# Side-chain swaps in a nanobody against a Leifsonia YdhG-like protein

A tyrosine stands out at this site on the YdhG-like domain-containing protein from Leifsonia. Its ring sits on a mostly helical surface rich in alanine and aliphatic side chains, with some charged residues mixed in. The binder is a 117-residue nanobody.

Target sequence: MARGVEADTVEEYLDRIGEPFSAALRTVRDRIVELLPEAEQVISYRVPVFRYHGRGLIGLSATAKECSLLLMSPPAAAALDGTLSEGSFSGATLHFPPDAPLGVDTLRTIIAYRVAEAAR

Starting nanobody: QLQLVESGGGLVQAGGSLRLSCTASGSTFFIGWFRQGPGKEREFVAYIIVGIDKTYYADSVKGRFTISRDNAKNTLYLQMNSLKSEDTAVYYCAAVDANSPTVELVWGKGTRVTVSS

The predicted pose of the binder on its target:
């Protein structure tokens, strides 16, 4: 369950998330920006979301216990479940601990799938 | 810069088969097939995420189309069986360059498939 944090911008959201979760989310956010520099960062559904060509591709959140990458695509999550070397899926959400932020290879795989879906 | 070259398109009767090829000039992280039929928007057909070697198919082609690749030749194949007139389209190869710092699709120029009744 994502923290009940009210924020109008991604930076405000990250500022309000407590440590060590904020640092982990910033690490992952920065990796996503490097992989997909054209994406717009917005708050949607009360969490940071990366939009690409008018679509929400992926999102970030944290609870008091773990960080999450939101795939925002049940088909993508089903296709990738059991194939990634880090994180664990629950529905369309990939959970990761704050001391092991998702790596570039994992993010690239997910983003490539989501970009391909958006290209339809 | 990664380049993709498709081949294998042509005219075929309904119920027939074709095999498309896409040769990449470098390593790919994601590679697959899309198509655009007359008067339609482009749609995905099938793709492979390299590294996990897992394939995905559009519902409209499941059971009839098979995607595969030959890593030694940097070549992706699409075996299309039991072709129907609605499979008529320009088929495009698209991929993500494994050596690029960003995730952007690179597109081939396409190969035309025409399925006659």
């Amino acid at each position: 369950m994502a923290r009940g944090v009210e924020a109008d911008t991604v930076e405000e959201y990250l500022d309000r998330i407590g440590e060590p979760f904020s640092a982990a989310l910033r690490t992952v956010r920065d990796r996503i920006v490097e992989l997909l520099p054209e994406a717009e960062q917005v708050i949607s559904y009360r969490v940071p979301v990366f939009r690409y060509h008018g679509r929400g591709l992926i999102g970030l959140s944290a609870t008091a216990k773990e960080c999450s990458l939101l795939l925002m695509s049940p088909p993508a999550a089903a296709a990738l479940d059991g194939t990634l070397s880090e994180g664990s899926f629950s529905g369309a959400t990939l959970h990761f601990p704050p001391d092991a932020p998702l790596g570039v290879d994992t993010l690239r795989t997910i983003i490539a799938y989501r970009v391909a879906e958006a290209a339809r | 810069q990664l380049q993709l070259v498709e081949s294998g398109g042509g005219l075929v009767q309904a119920g027939g088969s074709l095999r498309l090829s896409c040769t990449a000039s470098g390593s790919t992280f994601f590679i697959g097939w899309f198509r655009q039929g007359p008067g339609k928007e482009r749609e995905f057909v099938a793709y492979i995420i390299v590294g996990i070697d897992k394939t995905y198919y559009a519902d409209s082609v499941k059971g009839r189309f098979t995607i595969s690749r030959d890593n030694a030749k940097n070549t992706l194949y699409l075996q299309m069986n039991s072709l129907k007139s609605e499979d008529t389209a320009v088929y495009y190869c698209a991929a993500v360059d494994a050596n690029s710092p960003t995730v952007e699709l690179v597109w081939g120029k396409g190969t035309r498939v025409t399925v006659s009744s």

All the structures and binding outcomes here are computational predictions, not measurements. Numbering runs sequentially along each chain and follows no antibody scheme. Residues belong to the binder unless labelled as the target's.

In the starting model, F29, F30, Y47, I49 and Y56 lie along the target helix spanning T109 to A116, with the last two against the tyrosine, target Y113. V103 shares a main-chain hydrogen bond with target L35 and nestles among target L35, I111, A112 and V115. Each candidate is built on the current lead, the best design so far, and compared with it.

## K54I and T102S

K54I and T102S are evaluated together and are predicted to hurt binding badly. In the lead, K54 hydrogen-bonds to the backbone of target A79, and T102 rests on target P37. Isoleucine cannot make that side-chain bond, and serine lacks threonine's methyl group. Either loss could matter, but the candidate has no reliable pose to inspect.

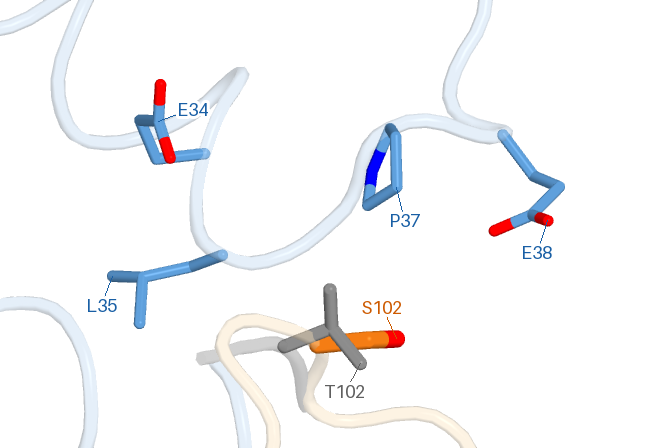
T102S, with the old side chain in gray, the new one in orange, and target E34, L35, P37 and E38 in blue. Dashes in these pictures mark polar contacts in a single prediction; some don't hold up in repeat predictions, and the text doesn't count them.

## E104P

The E104P variant looks like a far worse binder than the current lead in the prediction. E104 sits near target E38, so removing its negative charge might seem helpful, yet the variant cannot be placed on the target with confidence. Proline restricts the backbone and removes an amide hydrogen, which may distort the loop right beside V103.

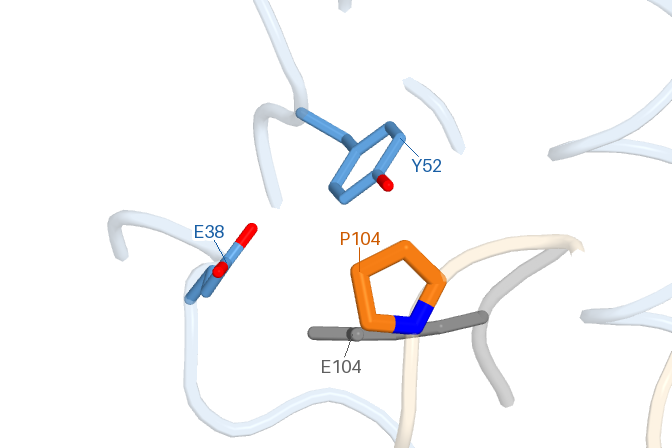
E104P laid onto the earlier design's pose, with target E38 and Y52.

## I49N

With I49N, predicted binding improves over the current lead. Isoleucine leans on target Y113, whereas asparagine only grazes target T109. Elsewhere, E41 gains a salt bridge to target R120, and R42 replaces F44 against that arginine. F30 loses target A116, and V103 loses target V115.

Since asparagine does so little directly, the benefit may come from letting the nanobody settle differently. I49N is carried forward.

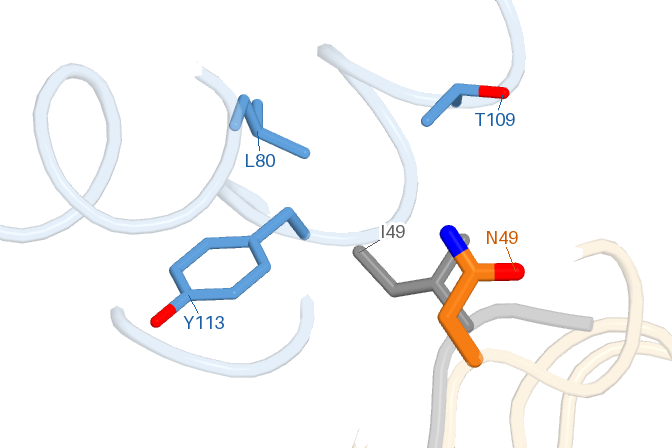
I49N with target L80, T109 and Y113.

## F29Y and K54S

Here F29Y is examined with K54S, and modelled binding is diminished. F29 lies against target R108 and T109. Tyrosine keeps the former contact and hydrogen-bonds to target T109 and the backbone of target D105. S54 gives up lysine's faint touch on target A79.

Although L105 gains target A116, the rings of F34, Y47 and Y56 lose target A119, A116 and Y113, respectively. The new hydrogen bonds apparently do not repay that lost packing.

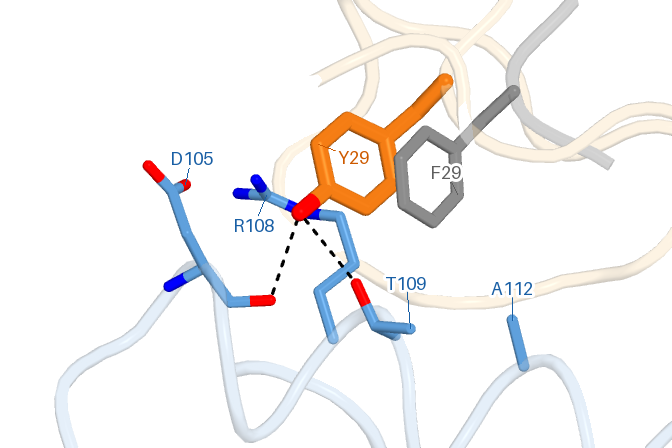
F29Y with target D105, R108, T109 and A112.

## L105K

As a result of L105K, predicted affinity drops sharply. Leucine makes a nonpolar contact with target V115, and the lysine variant yields no trustworthy pose. A likely reason is the cost of moving a charge out of water and against a valine.

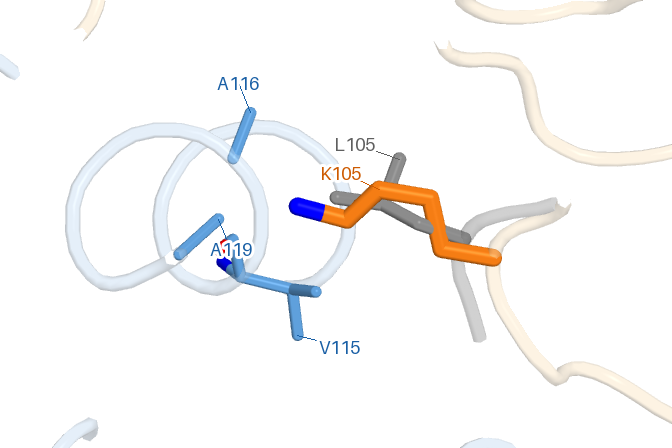
L105K laid onto the earlier design's pose, with target V115, A116 and A119.

## V103W

V103W is evaluated next and hurts computed binding severely. Valine fits among target L35, R108, I111 and A112 while its backbone bonds to target L35. No dependable binding mode emerges for tryptophan, whose indole is probably too bulky to let the two backbones meet.

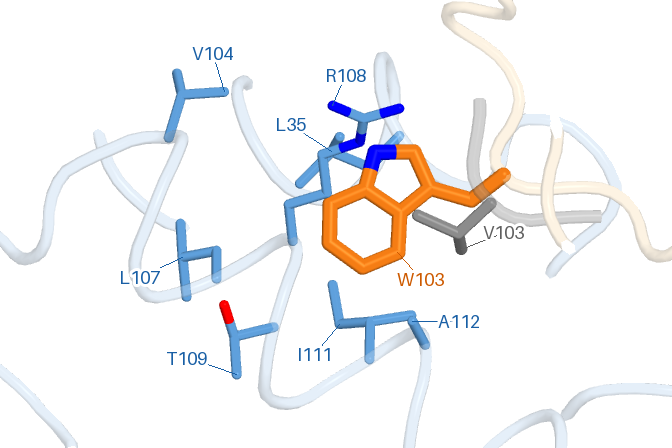
V103W laid onto the earlier design's pose, with target L35, R108, I111 and A112.

## F30A and Y56M

The variant carrying F30A and Y56M is predicted to be a better binder than the current lead. F30 covers target T109, A112 and Y113, while alanine makes no lasting contact. M56 meets target A79 and Y113, just as tyrosine does.

The contacts alone do not explain the gain. Removing two rigid rings might ease crowding around target Y113, but neither swap can be credited separately. Both join the lead.

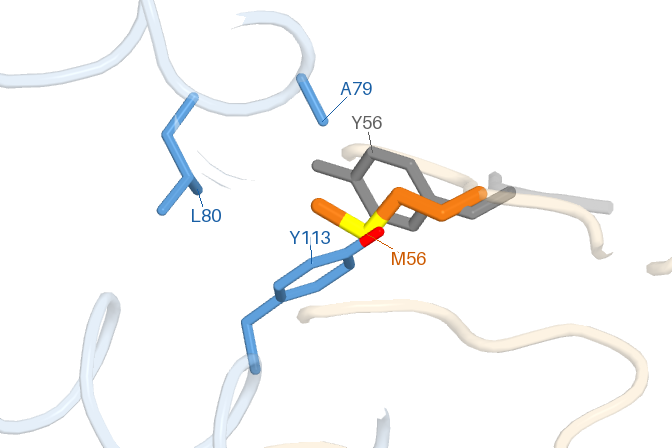
Y56M with target A79, L80 and Y113.

## M56Y and T102S

With M56Y and T102S, predicted binding deteriorates greatly. Position 56 touches target A79 and Y113 with either side chain. T102 sits against target L35 and P37, and serine trades that packing for a hydrogen bond to the backbone of target L35. The returning ring, the missing methyl or both could be responsible.

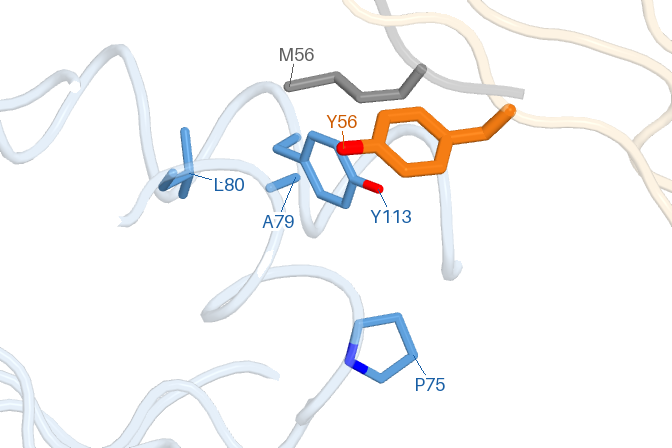
M56Y with target P75, A79, L80 and Y113.

## P101Y

Here the swap is P101Y, and expected binding is greatly diminished. Proline only brushes target E34 and L35. Tyrosine lies against both, reaches target V104 and hydrogen-bonds to target E34, while its backbone bonds to target R108. E104 also gains target Y52.

However, E41 loses its packing and salt bridge with target R120. That loss, or the loss of proline's loop rigidity, may outweigh the richer local contacts.

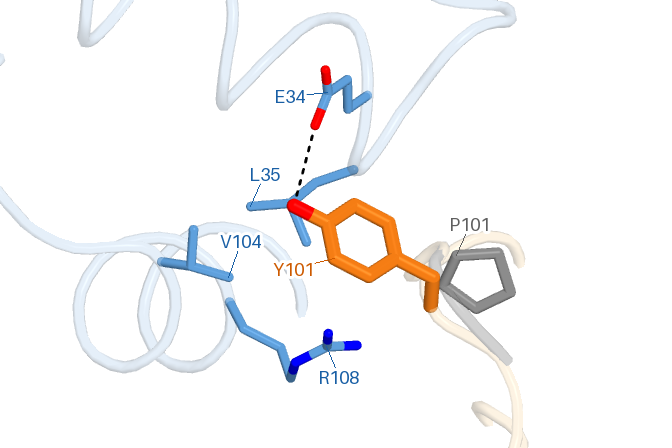
P101Y with target E34, L35, V104 and R108.

## Y47W and E104K

As a result of Y47W and E104K, computed affinity increases. W47 keeps tyrosine's partners, target Y113 and A116, but offers them a broader ring. K104 has no steady partner, yet the swap removes a negative charge from beside target E38.

F44 now reaches target A116, N49 settles against target Y113, and K54 gains a backbone hydrogen bond with that tyrosine, although V103 loses its packing with target L35. Better packing and relief of repulsion are both plausible causes. The two swaps are kept.

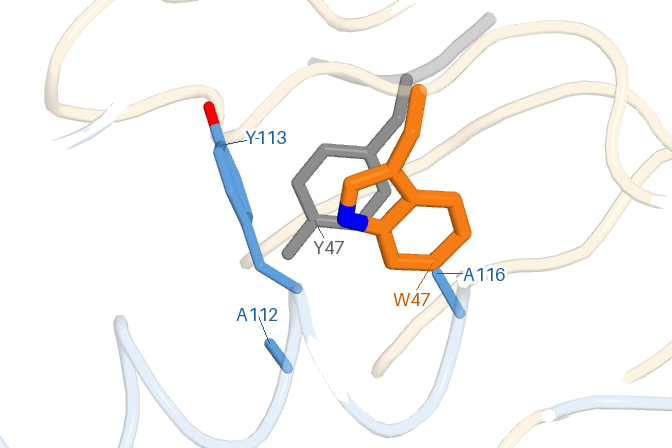
Y47W with target A112, Y113 and A116.

## S100K

On evaluation, S100K neither helps nor hurts predicted binding. Serine and lysine both merely skim target R108, and T102 slips off target L35. This side chain seems peripheral enough to tolerate extra length and charge. The lead keeps S100.

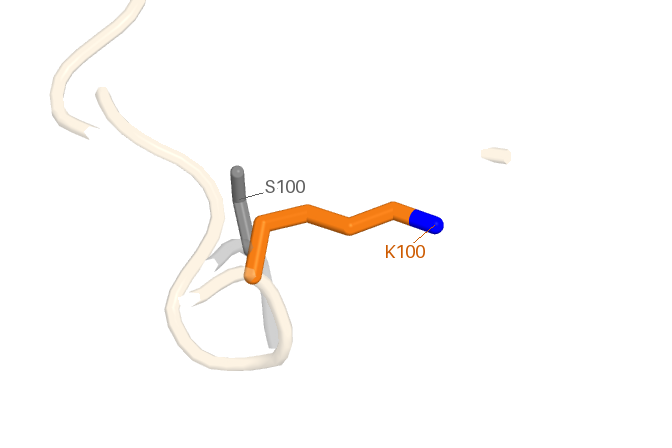
S100K, with no target residue near enough to be drawn.

## I52W and P101A

In the model, the I52W and P101A variant looks like a worse binder than the current lead. Tryptophan turns isoleucine's glancing contacts with target T83 and T109 into firmer packing. Alanine, like proline, only grazes target E34, L35 and R108.

Meanwhile, F44 loses target A116 and T102 loses target L35. The added bulk may shift the nanobody, or alanine may loosen its loop.

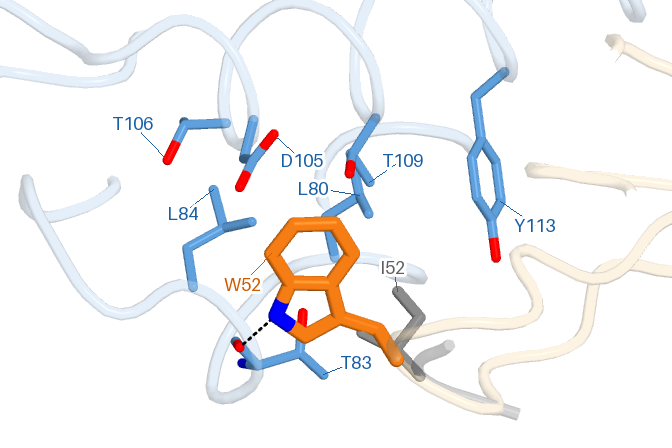
I52W with target L80, T83, T109 and Y113.

## I52T

With I52T, predicted binding holds steady. Isoleucine lightly touches target L80, T83, T109 and Y113. Threonine stays just within reach of target T83 and Y113, and M56 picks up target A76. Those light contacts appear to contribute little, so a smaller, more polar residue serves about as well. The lead is unchanged.

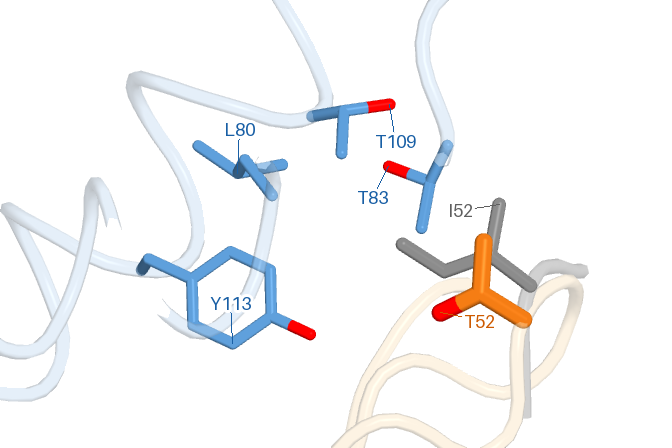
I52T with target L80, T83, T109 and Y113.

## V96N and V103I

Here V96N and V103I are examined, and modelled binding is essentially unaffected. Position 96 is in marginal contact with target A112 either way. I103 preserves the main-chain bond to target L35 and the fit against target I111, A112 and V115, and adds target R108. F29 loses target T109, and T102 loses target L35.

Isoleucine shares valine's beta branching, which may explain the tolerance. Neither swap is kept.

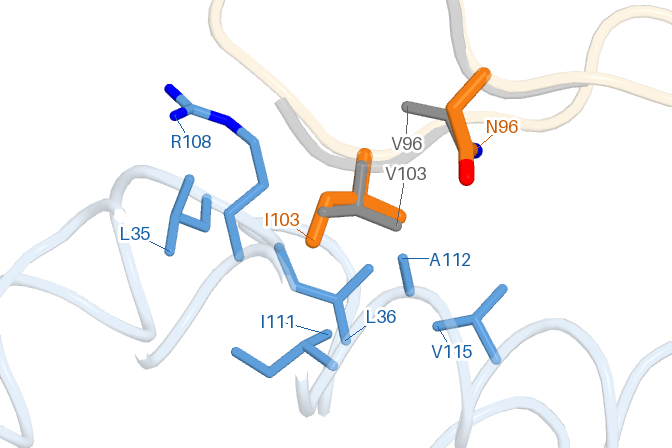
V103I and V96N with target L35, R108, I111, A112 and V115.

## N49F and V103L

As a result of N49F and V103L, expected affinity falls steeply. F49 keeps target Y113 and adds target A112. L103 retains the main-chain bond but exchanges target V115 for packing with target L35 and R108.

F44 loses target A116, M56 loses target E117, and the bond between K54 and target Y113 disappears. A ring at 49 could crowd the tyrosine, or leucine's different branching could reposition the loop.

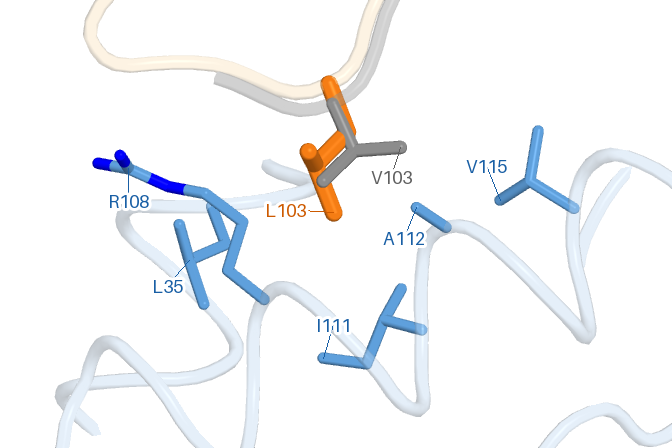
V103L with target L35, R108, I111, A112 and V115.

## W47Y and M56Y

W47Y and M56Y, evaluated as a pair, hurt predicted binding badly. Y47 still meets target Y113 and A116, while Y56 keeps target Y113 and trades target E117 for target A79. N49 and K54 both lose their hold on target Y113, and F44 leaves target A116.

K104 is still present, so the side chains at 47 and 56 evidently matter, singly or together.

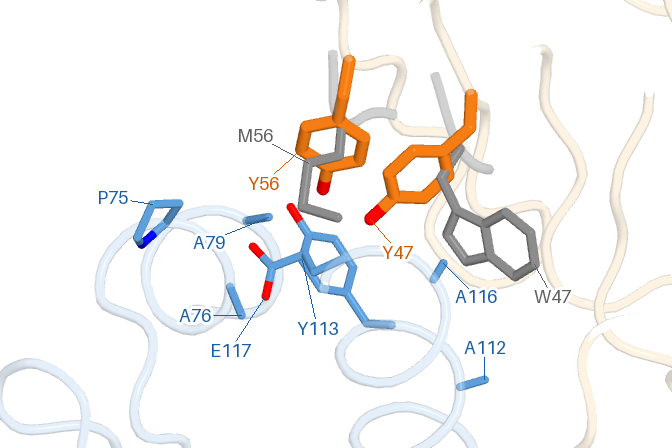
M56Y and W47Y with target A79, Y113, A116 and E117.

## A30I and N49V

The A30I and N49V variant is modelled as a worse binder than the current lead. A30 just reaches target A112, and isoleucine adds only faint contacts with target Y113 and A116. V49 lies against target Y113, as asparagine does.

W47 gains target E117, but M56 loses it, F44 loses target A116, and K54 loses its bond with target Y113. More hydrophobic side chains here seem to disturb the neighboring fit.

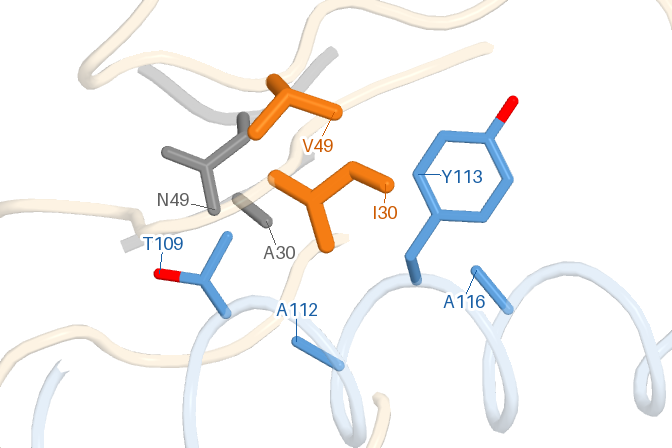
N49V and A30I with target T109, A112, Y113 and A116.

## N49E and L105F

With N49E and L105F, computed binding deteriorates versus the current lead. E49 stays against target Y113 and adds a hydrogen bond to its backbone. F105 keeps target V115 and adds target A116, while T102 loses target L35.

These contacts do not readily explain the decline. Partly burying a carboxylate or accommodating a larger ring may carry a cost.

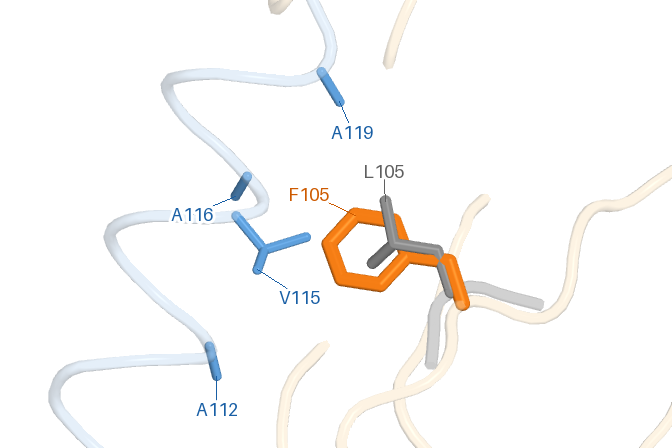
L105F with target A112, V115, A116 and A119.

## What this target wants

The best design overall carries F30A, Y47W, I49N, Y56M and E104K. It is predicted to bind far better than the start, with a confidently modelled interface.

Final sequence: QLQLVESGGGLVQAGGSLRLSCTASGSTFAIGWFRQGPGKEREFVAWINVGIDKTMYADSVKGRFTISRDNAKNTLYLQMNSLKSEDTAVYYCAAVDANSPTVKLVWGKGTRVTVSS

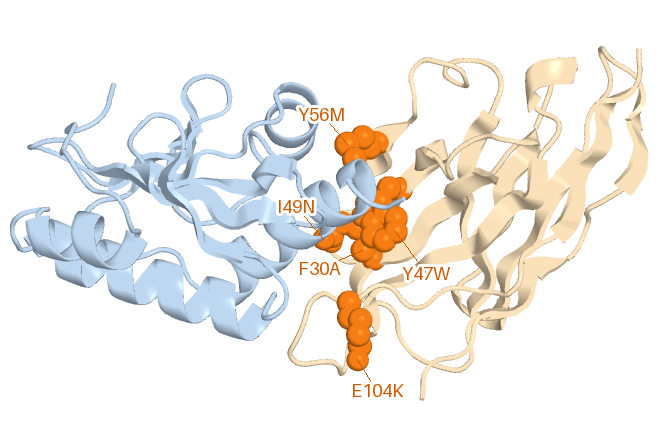
The whole final complex, with the target in pale blue, the binder in pale orange and the side chains that differ from the start as orange spheres.

Around target Y113, the predictions favor a broad aromatic at 47, a small neutral amide at 49, flexible methionine at 56 and alanine at 30, with K54 supplying a backbone hydrogen bond. Of the retained swaps, only I49N is tested alone, so the others are supported as pairs.

Near target L35, they favor a compact, beta-branched aliphatic residue at 103 that pairs its backbone with the target's. P101 and T102 are worth keeping beside it, as is nonpolar L105 against target V115. F29, F34, F44 and W107 cover the target stretch from R108 to A119, and E41 and R42 engage target R120. Positions 52 and 100 tolerate the single swaps tried.

The predictions disfavor bulky rings at 101 and 103, proline at 104 and lysine at 105. An acid near target E38 and extra bulk around target Y113 are probably best avoided too. Several candidates add local contacts yet lose predicted affinity, so judge each swap across the whole interface.